Reshaping a minibinder against a ComEA family protein

The surface this binder covers is largely hydrophobic, combining an exposed strand edge with a neighbouring patch of helices. It belongs to a ComEA family DNA-binding protein from Desulfuromonas, possibly a single domain of it. None of these binders was made or assayed; structures and outcomes alike are computed.

Target sequence: MFSVYMVSRLVFREENPPAFFVLQDPGAVVGLGDGFPWQGIRQIDDECSPESVILLTFSESGAAAPFYRGGNTPLVSGELLSLTPLNAEKATLSRSWLPASQRIALSIPLHPDRMALVDWTFLPGIGPKLAERIEADRQKNGDFGSLEALQRVTGIGPKRIESWKIFFE

Starting binder, 84 residues: MRRLRDLKLSNRPLSDEEIEAVKALIRRLLAENPDAPRRKRFQSRSGEIEGTFFLEDEDSPDKYRVFYYYADLPSPHELTLPLA

This is the structural model for those sequences.
């Protein structure tokens, strides 16, 4: 018979777990913002819908979920959801993106057309003035579509694009 | 579906002890696999710190960039982390 004493001593004598560890399956995430009973980042399954997130979150808090407008297209990792009340029973769903700083820290690939003005400053070599140029270019000339298309902005060359690729892939 | 973290916790730099612990994690990964990791997501045991580290130079496994948050993320914390 395997000794319970030996197993117990091995378990108690093991070192504490490391202070930091790698997340092997980080999964998709969604941010919950204004209008939710709990605000923060949640792990979701692929193809999870806004309706599912709303129903679950309100159920967990003990509140009745509002009826909402804003569609039910499946969520993409890094989206930020907000609910704006219309009245006590109804809300409007808004879908946006978590700040780029959070997406980078969570290993969610960036996309040039999913960047607010401030988000650009989290990339190496982009200060406030270059960020303003990028946003002004997007306003004037439309979405970029790809990281490489940022080269149309004065001050962005191939070397800068290469330095940023790891955040977008 | 489960909660990961509250976005409203405090925003602080890593302590010297935490910096050494991140170095130890990366050194452990290098000992397990001689190819340097390009990018890995990591978390503290308490769950209070999350981040991603990135290899700075593919030809040298001795320097990393670390993006992390301790609580709130109004701005990223970034550091360059020499292992040597």

In the starting model, the binder's first strand pairs with the target's strand around Phe21, and its first helix lies over the target's Phe20. Its second and third strands meet the helices bearing the target's Ile104 and Phe167. Each mutant is built from and compared with the incumbent, the best design so far.

1. Problem: Is T52Y/P74V predicted to disrupt the binder's association with the target? Solution: Yes, severely. The binder's Thr52, on the second strand, hydrogen-bonds to the backbone of the target's Ile104, Ala105 and Ser107, while its loop residue Pro74 has no lasting contact. The mutant cannot be placed reliably. Tyrosine may be too large for a site so close to the target's backbone, though neither replacement is tried alone.

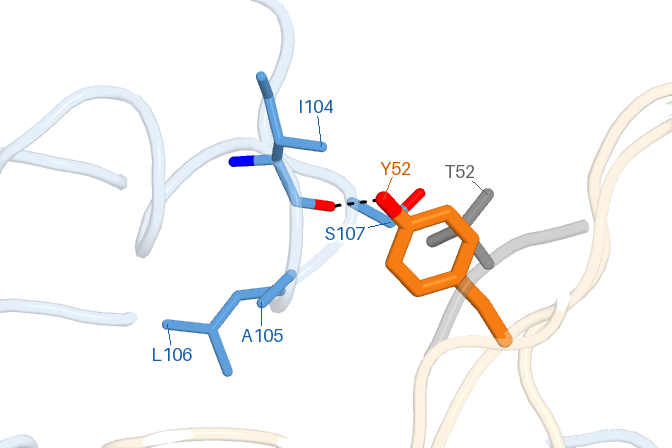
T52Y, with the old side chain gray, the new one orange, and the target's Ile104, Ala105, Leu106 and Ser107 blue. These views use one predicted model apiece and draw its polar contacts as dashes; the text goes by what most predictions agree on, which may be fewer bonds.

2. Problem: Would T52R/F54W tighten or loosen the modelled grip on the target? Solution: Loosen it greatly. Thr52 again gives way to something larger, and so does the binder's Phe54, which rests against the target's Ile104, Ile166 and Phe167. No trustworthy complex emerges. Crowding along the second strand is plausible, but either replacement could be responsible.

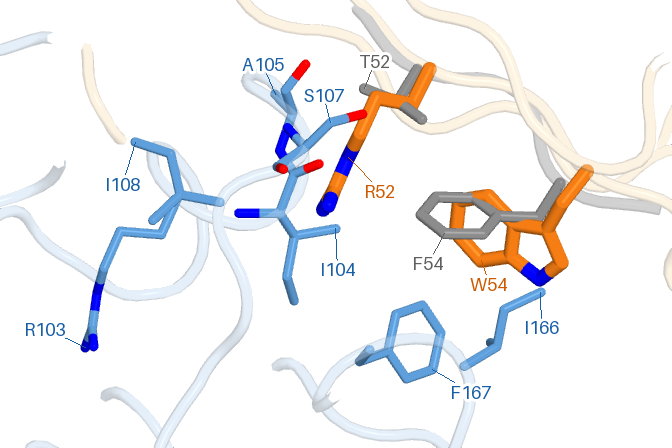
T52R/F54W laid onto the earlier design's pose, near the target's Ile104, Ala105, Ser107, Ile166 and Phe167.

3. Problem: What happens to predicted affinity when R41Q/F54H is introduced? Solution: It falls sharply. The binder's Arg41, on the first strand, pairs backbones with the target's Leu23 and lies against Leu23, Pro26 and Leu106. Glutamine is shorter, and histidine at 54 is more polar than phenylalanine. Both may cover hydrophobic surface less well, but the mutant's placement is too uncertain to tell.

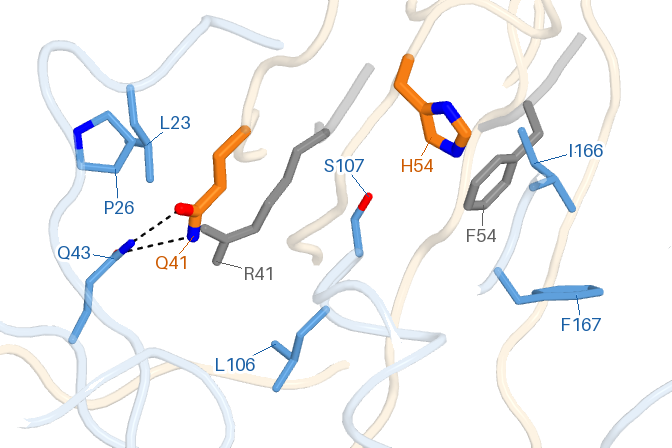
R41Q/F54H with the target's Leu23, Pro26, Leu106, Ile166 and Phe167.

4. Problem: Assess whether D6L/Q43E damages predicted binding. Solution: It does; binding suffers. The binder's loop residue Asp6 only grazes the target, and leucine there meets the target's Gly40. On the first strand, Glu43 keeps glutamine's backbone bond to the target's Phe21 but loses contact with Leu23. The binder's Glu58 also approaches the like-charged target Glu162. These small shifts do not identify a culprit.

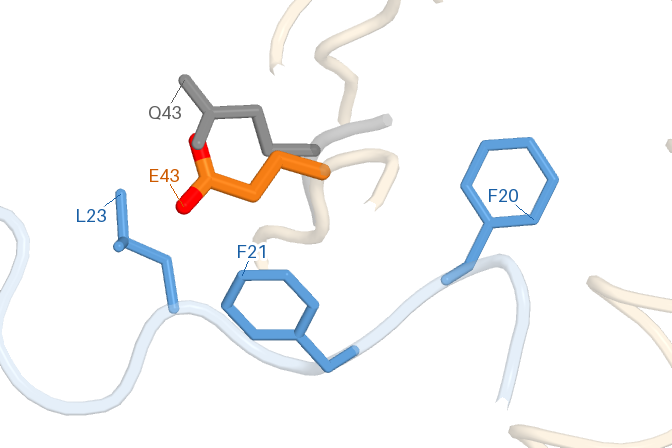
Q43E beside the target's Phe20, Phe21 and Leu23.

5. Problem: What is the expected affinity change for F42W/Q43M? Solution: A decrease. Both first-strand positions keep their partners, Trp42 against the target's Phe20 and Met43 against its Phe21 and Leu23. Elsewhere, the binder's Thr52 loses its packing and backbone pairing with the target's Ala105. The added bulk may nudge the sheet out of its seat.

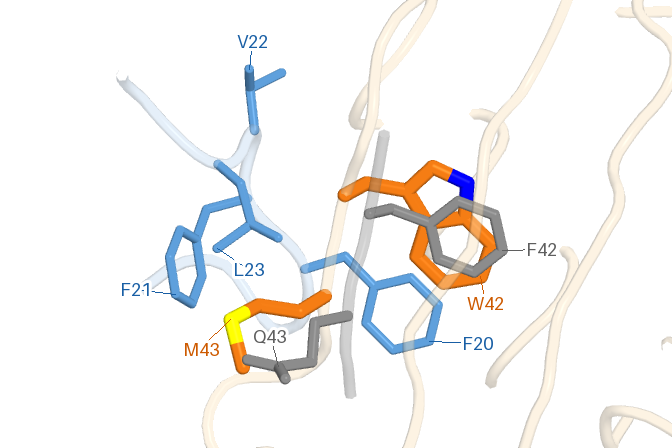
F42W/Q43M along the target's Phe20, Phe21, Val22 and Leu23.

6. Problem: Does R5K/R41F disrupt the modelled association? Solution: No, it is essentially unaffected. In the binder's opening loop, Lys5 preserves the backbone bond to the target's Ile41. The binder's Phe41 keeps arginine's contacts and also reaches the target's Asp25, while gains and losses elsewhere seem to cancel. Position 41 can apparently do without a charge. The starting design remains the incumbent.

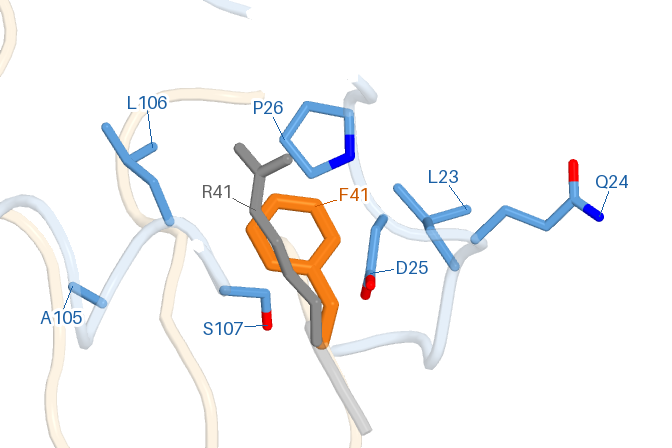
R41F among the target's Leu23, Asp25, Pro26 and Leu106.

7. Problem: Would M1F/R39W tighten or loosen the predicted grip? Solution: Loosen it, by a wide margin. The binder's Met1 nestles among the target's Arg42, Ile44, Val53 and Leu56. Its first-strand Arg39 hydrogen-bonds to the backbone of the target's Ile166 and Glu169, which rigid tryptophan would struggle to imitate. With no dependable model of this complex, the blame cannot be divided.

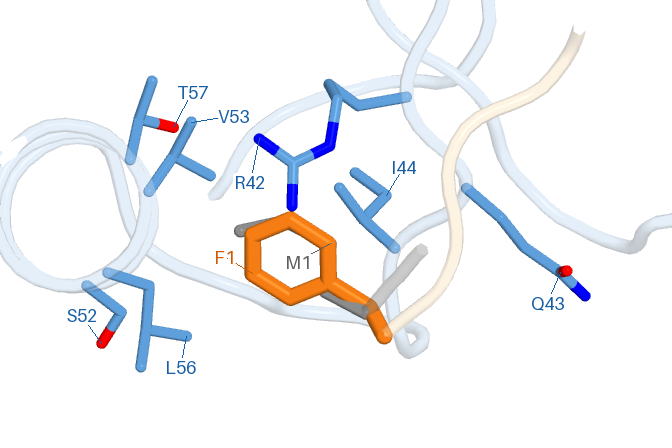
M1F near the target's Arg42, Ile44, Val53 and Leu56.

8. Problem: What happens to computed affinity with Q43E/F54Y? Solution: It rises. The binder's Tyr54 still covers the target's Ile104, Ile166 and Phe167, and adds a hydrogen bond to the Ile104 backbone as Thr52 gives one up. Glu43 retains glutamine's contacts. Since Q43E also appears in the weaker mutant 4, tyrosine is the likelier contributor, though unproven. Both replacements enter the new incumbent.

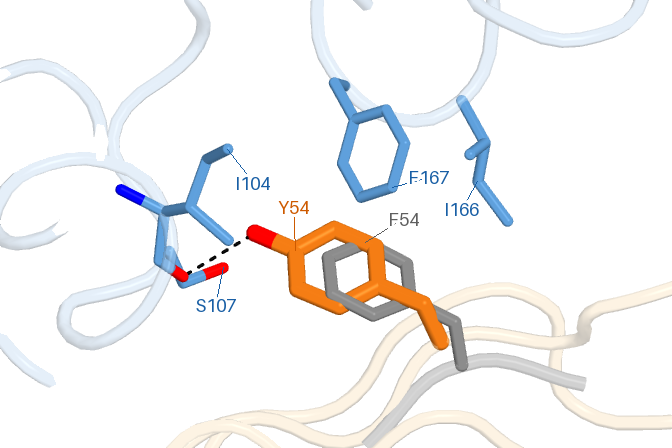
F54Y with the target's Ile104, Ser107, Ile166 and Phe167.

9. Problem: Assess whether V22I/P76V damages modelled binding. Solution: It doesn't; binding improves. On the binder's first helix, Ile22 brings one more carbon to the contact with the target's Phe20. The binder's loop Pro76 touches the target's Ser101 and Ala105 in the incumbent, and valine reaches Gln102 as well. A snugger fit at either site could explain the gain. Both are carried forward.

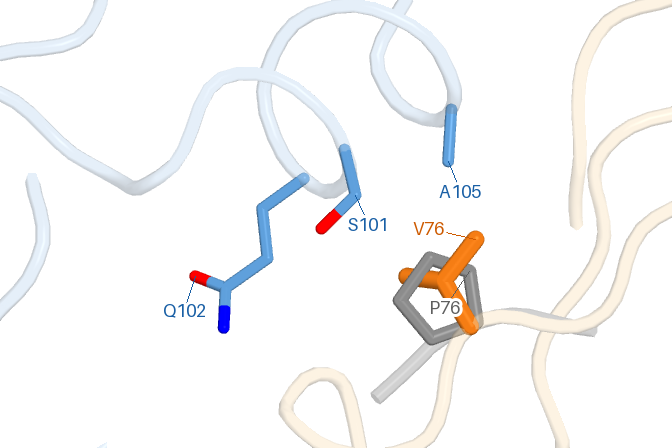
V22I/P76V is represented by P76V, against the target's Ser101, Gln102 and Ala105.

10. Problem: What affinity change is expected for L73T/P74Q? Solution: None to speak of. Threonine abandons the contacts that the binder's loop Leu73 makes with the target's Ile41 and Gln102. Gln74, unlike proline, has a backbone NH, and its backbone now hydrogen-bonds to Gln102. The exchange looks even, and the incumbent stays.

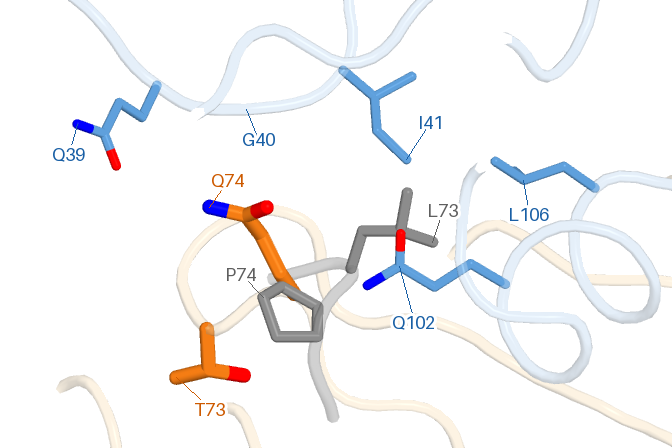
L73T/P74Q near the target's Ile41, Gln102 and Leu106.

11. Problem: Is L25K/R28K predicted to disrupt association? Solution: Yes, association weakens. The binder's Leu25, on the first helix, sits against the target's Phe20 and Phe21, which lysine merely brushes. The binder's Arg28 has only a glancing contact to lose. Putting a charge where leucine covers aromatic surface is the probable cost.

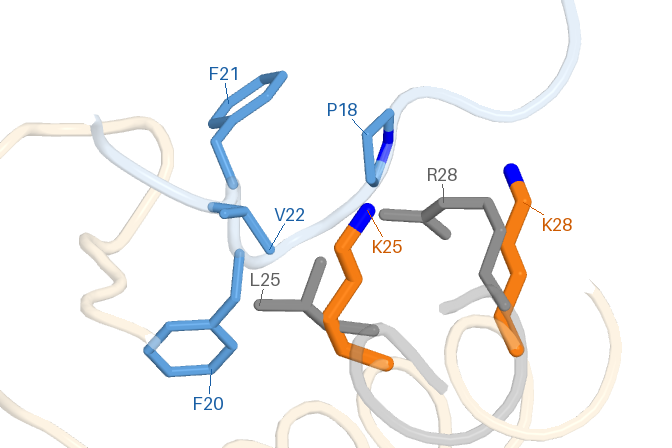
L25K/R28K facing the target's Pro18, Phe20, Phe21 and Val22.

12. Problem: Would L29R/F42M tighten or loosen the computed grip? Solution: Loosen it considerably. The binder's helical Leu29 rests on the target's Val22, a contact arginine forfeits, although Met42 still meets the target's Phe20. The binder shifts, and its Arg38 loses a salt bridge to the target's Glu169. Charge on this helix face again seems unwelcome, but losing the ring at 42 may also count.

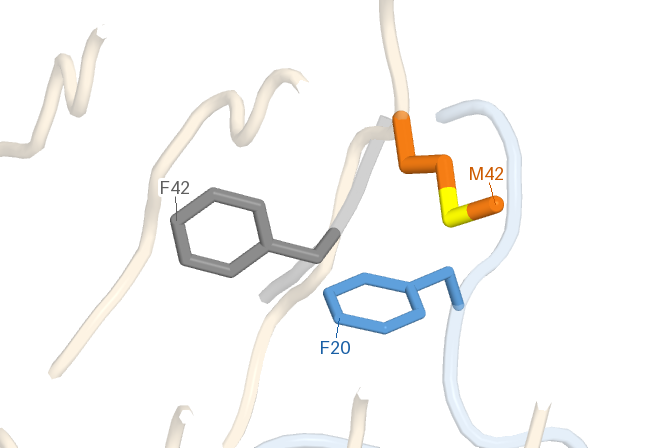
F42M beside the target's Phe20, with the old binder laid onto the new pose.

13. Problem: What happens to predicted affinity when L73N/P74T is introduced? Solution: It rises. As in mutant 10, the binder's position 73 lets go of the target and the backbone at 74 bonds to the target's Gln102. This time the side chain at 74 bonds to Gln102 too. Threonine's short hydroxyl-bearing side chain may make the difference, though asparagine could help shape the loop. The pair joins the incumbent.

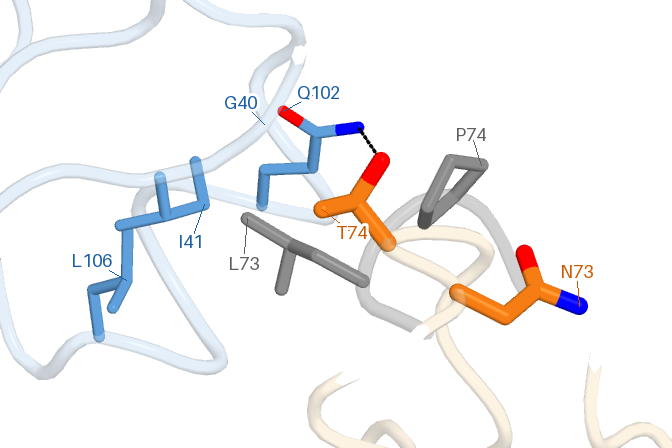
L73N/P74T near the target's Ile41, Gln102 and Leu106.

14. Problem: Assess whether P37R/L55P damages computed binding. Solution: It does; binding suffers. The binder's loop position 37 makes no persistent contact before or after, and position 55 only skims the target's Ile166. Yet the binder's Arg38 loses both Ile166 and its salt bridge to the target's Glu169. The effect is presumably indirect: removing a proline may relax the loop, and adding one may distort the second strand.

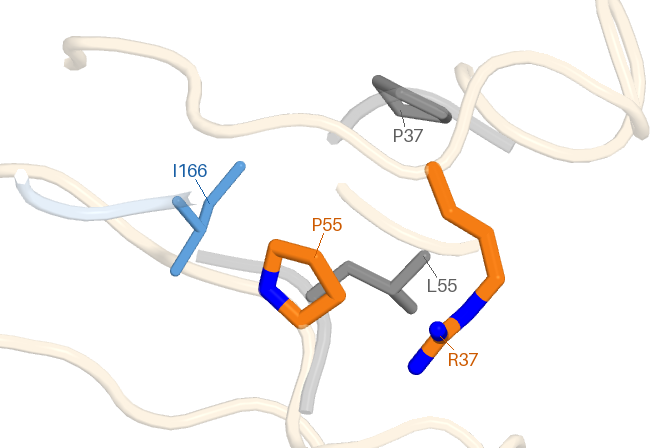
P37R/L55P, with the target's Ile166.

15. Problem: What is the expected affinity change for K40Y/R41L? Solution: A decrease. On the binder's first strand, Tyr40 all but loses lysine's contact with the target's Val22. Leu41 keeps the strand pairing but lacks the incumbent arginine's contact with the target's Ser107 and hydrogen bond to the Leu106 backbone. The binder moves, pulling its Ala21 and Leu25 off the target's Phe20. Either replacement could start that movement.

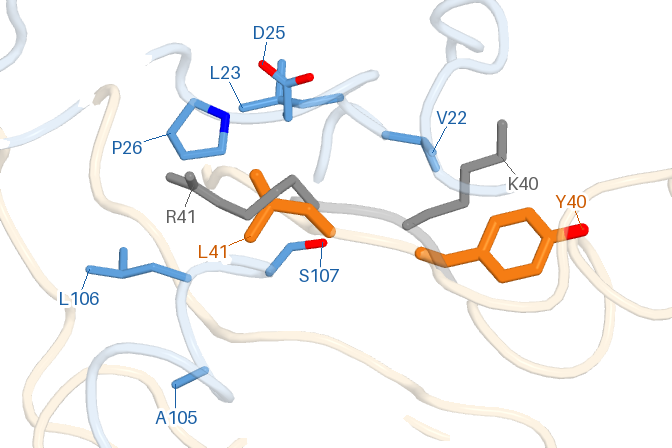
K40Y/R41L with the target's Val22, Leu23, Pro26, Leu106 and Ser107.

The best design overall is mutant 13, which carries V22I/Q43E/F54Y/L73N/P74T/V76 in place of the original residues, the last through P76V. It is predicted to bind far better than the start, with a confidently modelled interface.

Final binder: MRRLRDLKLSNRPLSDEEIEAIKALIRRLLAENPDAPRRKRFESRSGEIEGTFYLEDEDSPDKYRVFYYYADNTSVHELTLPLA

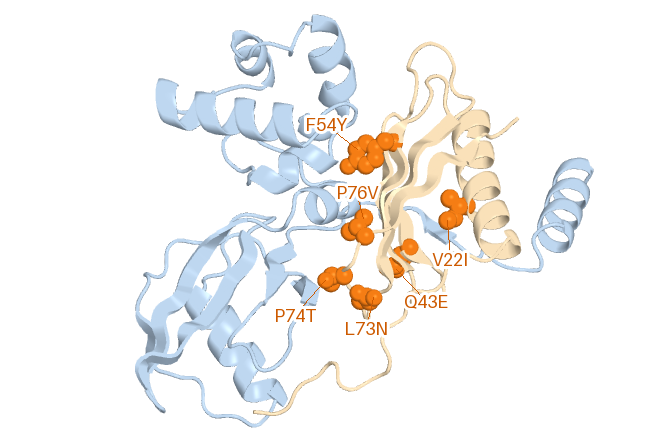
The final complex, with the target pale blue, the binder pale orange, and side chains that differ from the start as orange spheres.

What does this target want? Because replacements come in pairs, single-position preferences are inferences. The predictions favor a binder strand whose positions 41 and 43 pair with the target's Leu23 and Phe21, with arginine or perhaps phenylalanine at 41. They favor hydrophobic cover for the target's Phe20 and Val22, from the binder's Ile22, Leu25, Leu29 and Phe42.

Against the target's helices, they favor small, polar Thr52 and the ring and hydroxyl of Tyr54 in the binder, with its Thr74 and Val76 meeting the target's Gln102. The binder's Arg38 and Arg39 are best kept for their salt bridge and hydrogen bonds at the target's C-terminus. The predictions argue against charge at binder positions 25 and 29, extra bulk at 52, aromatic rings at 39 and 40, and proline within the second strand.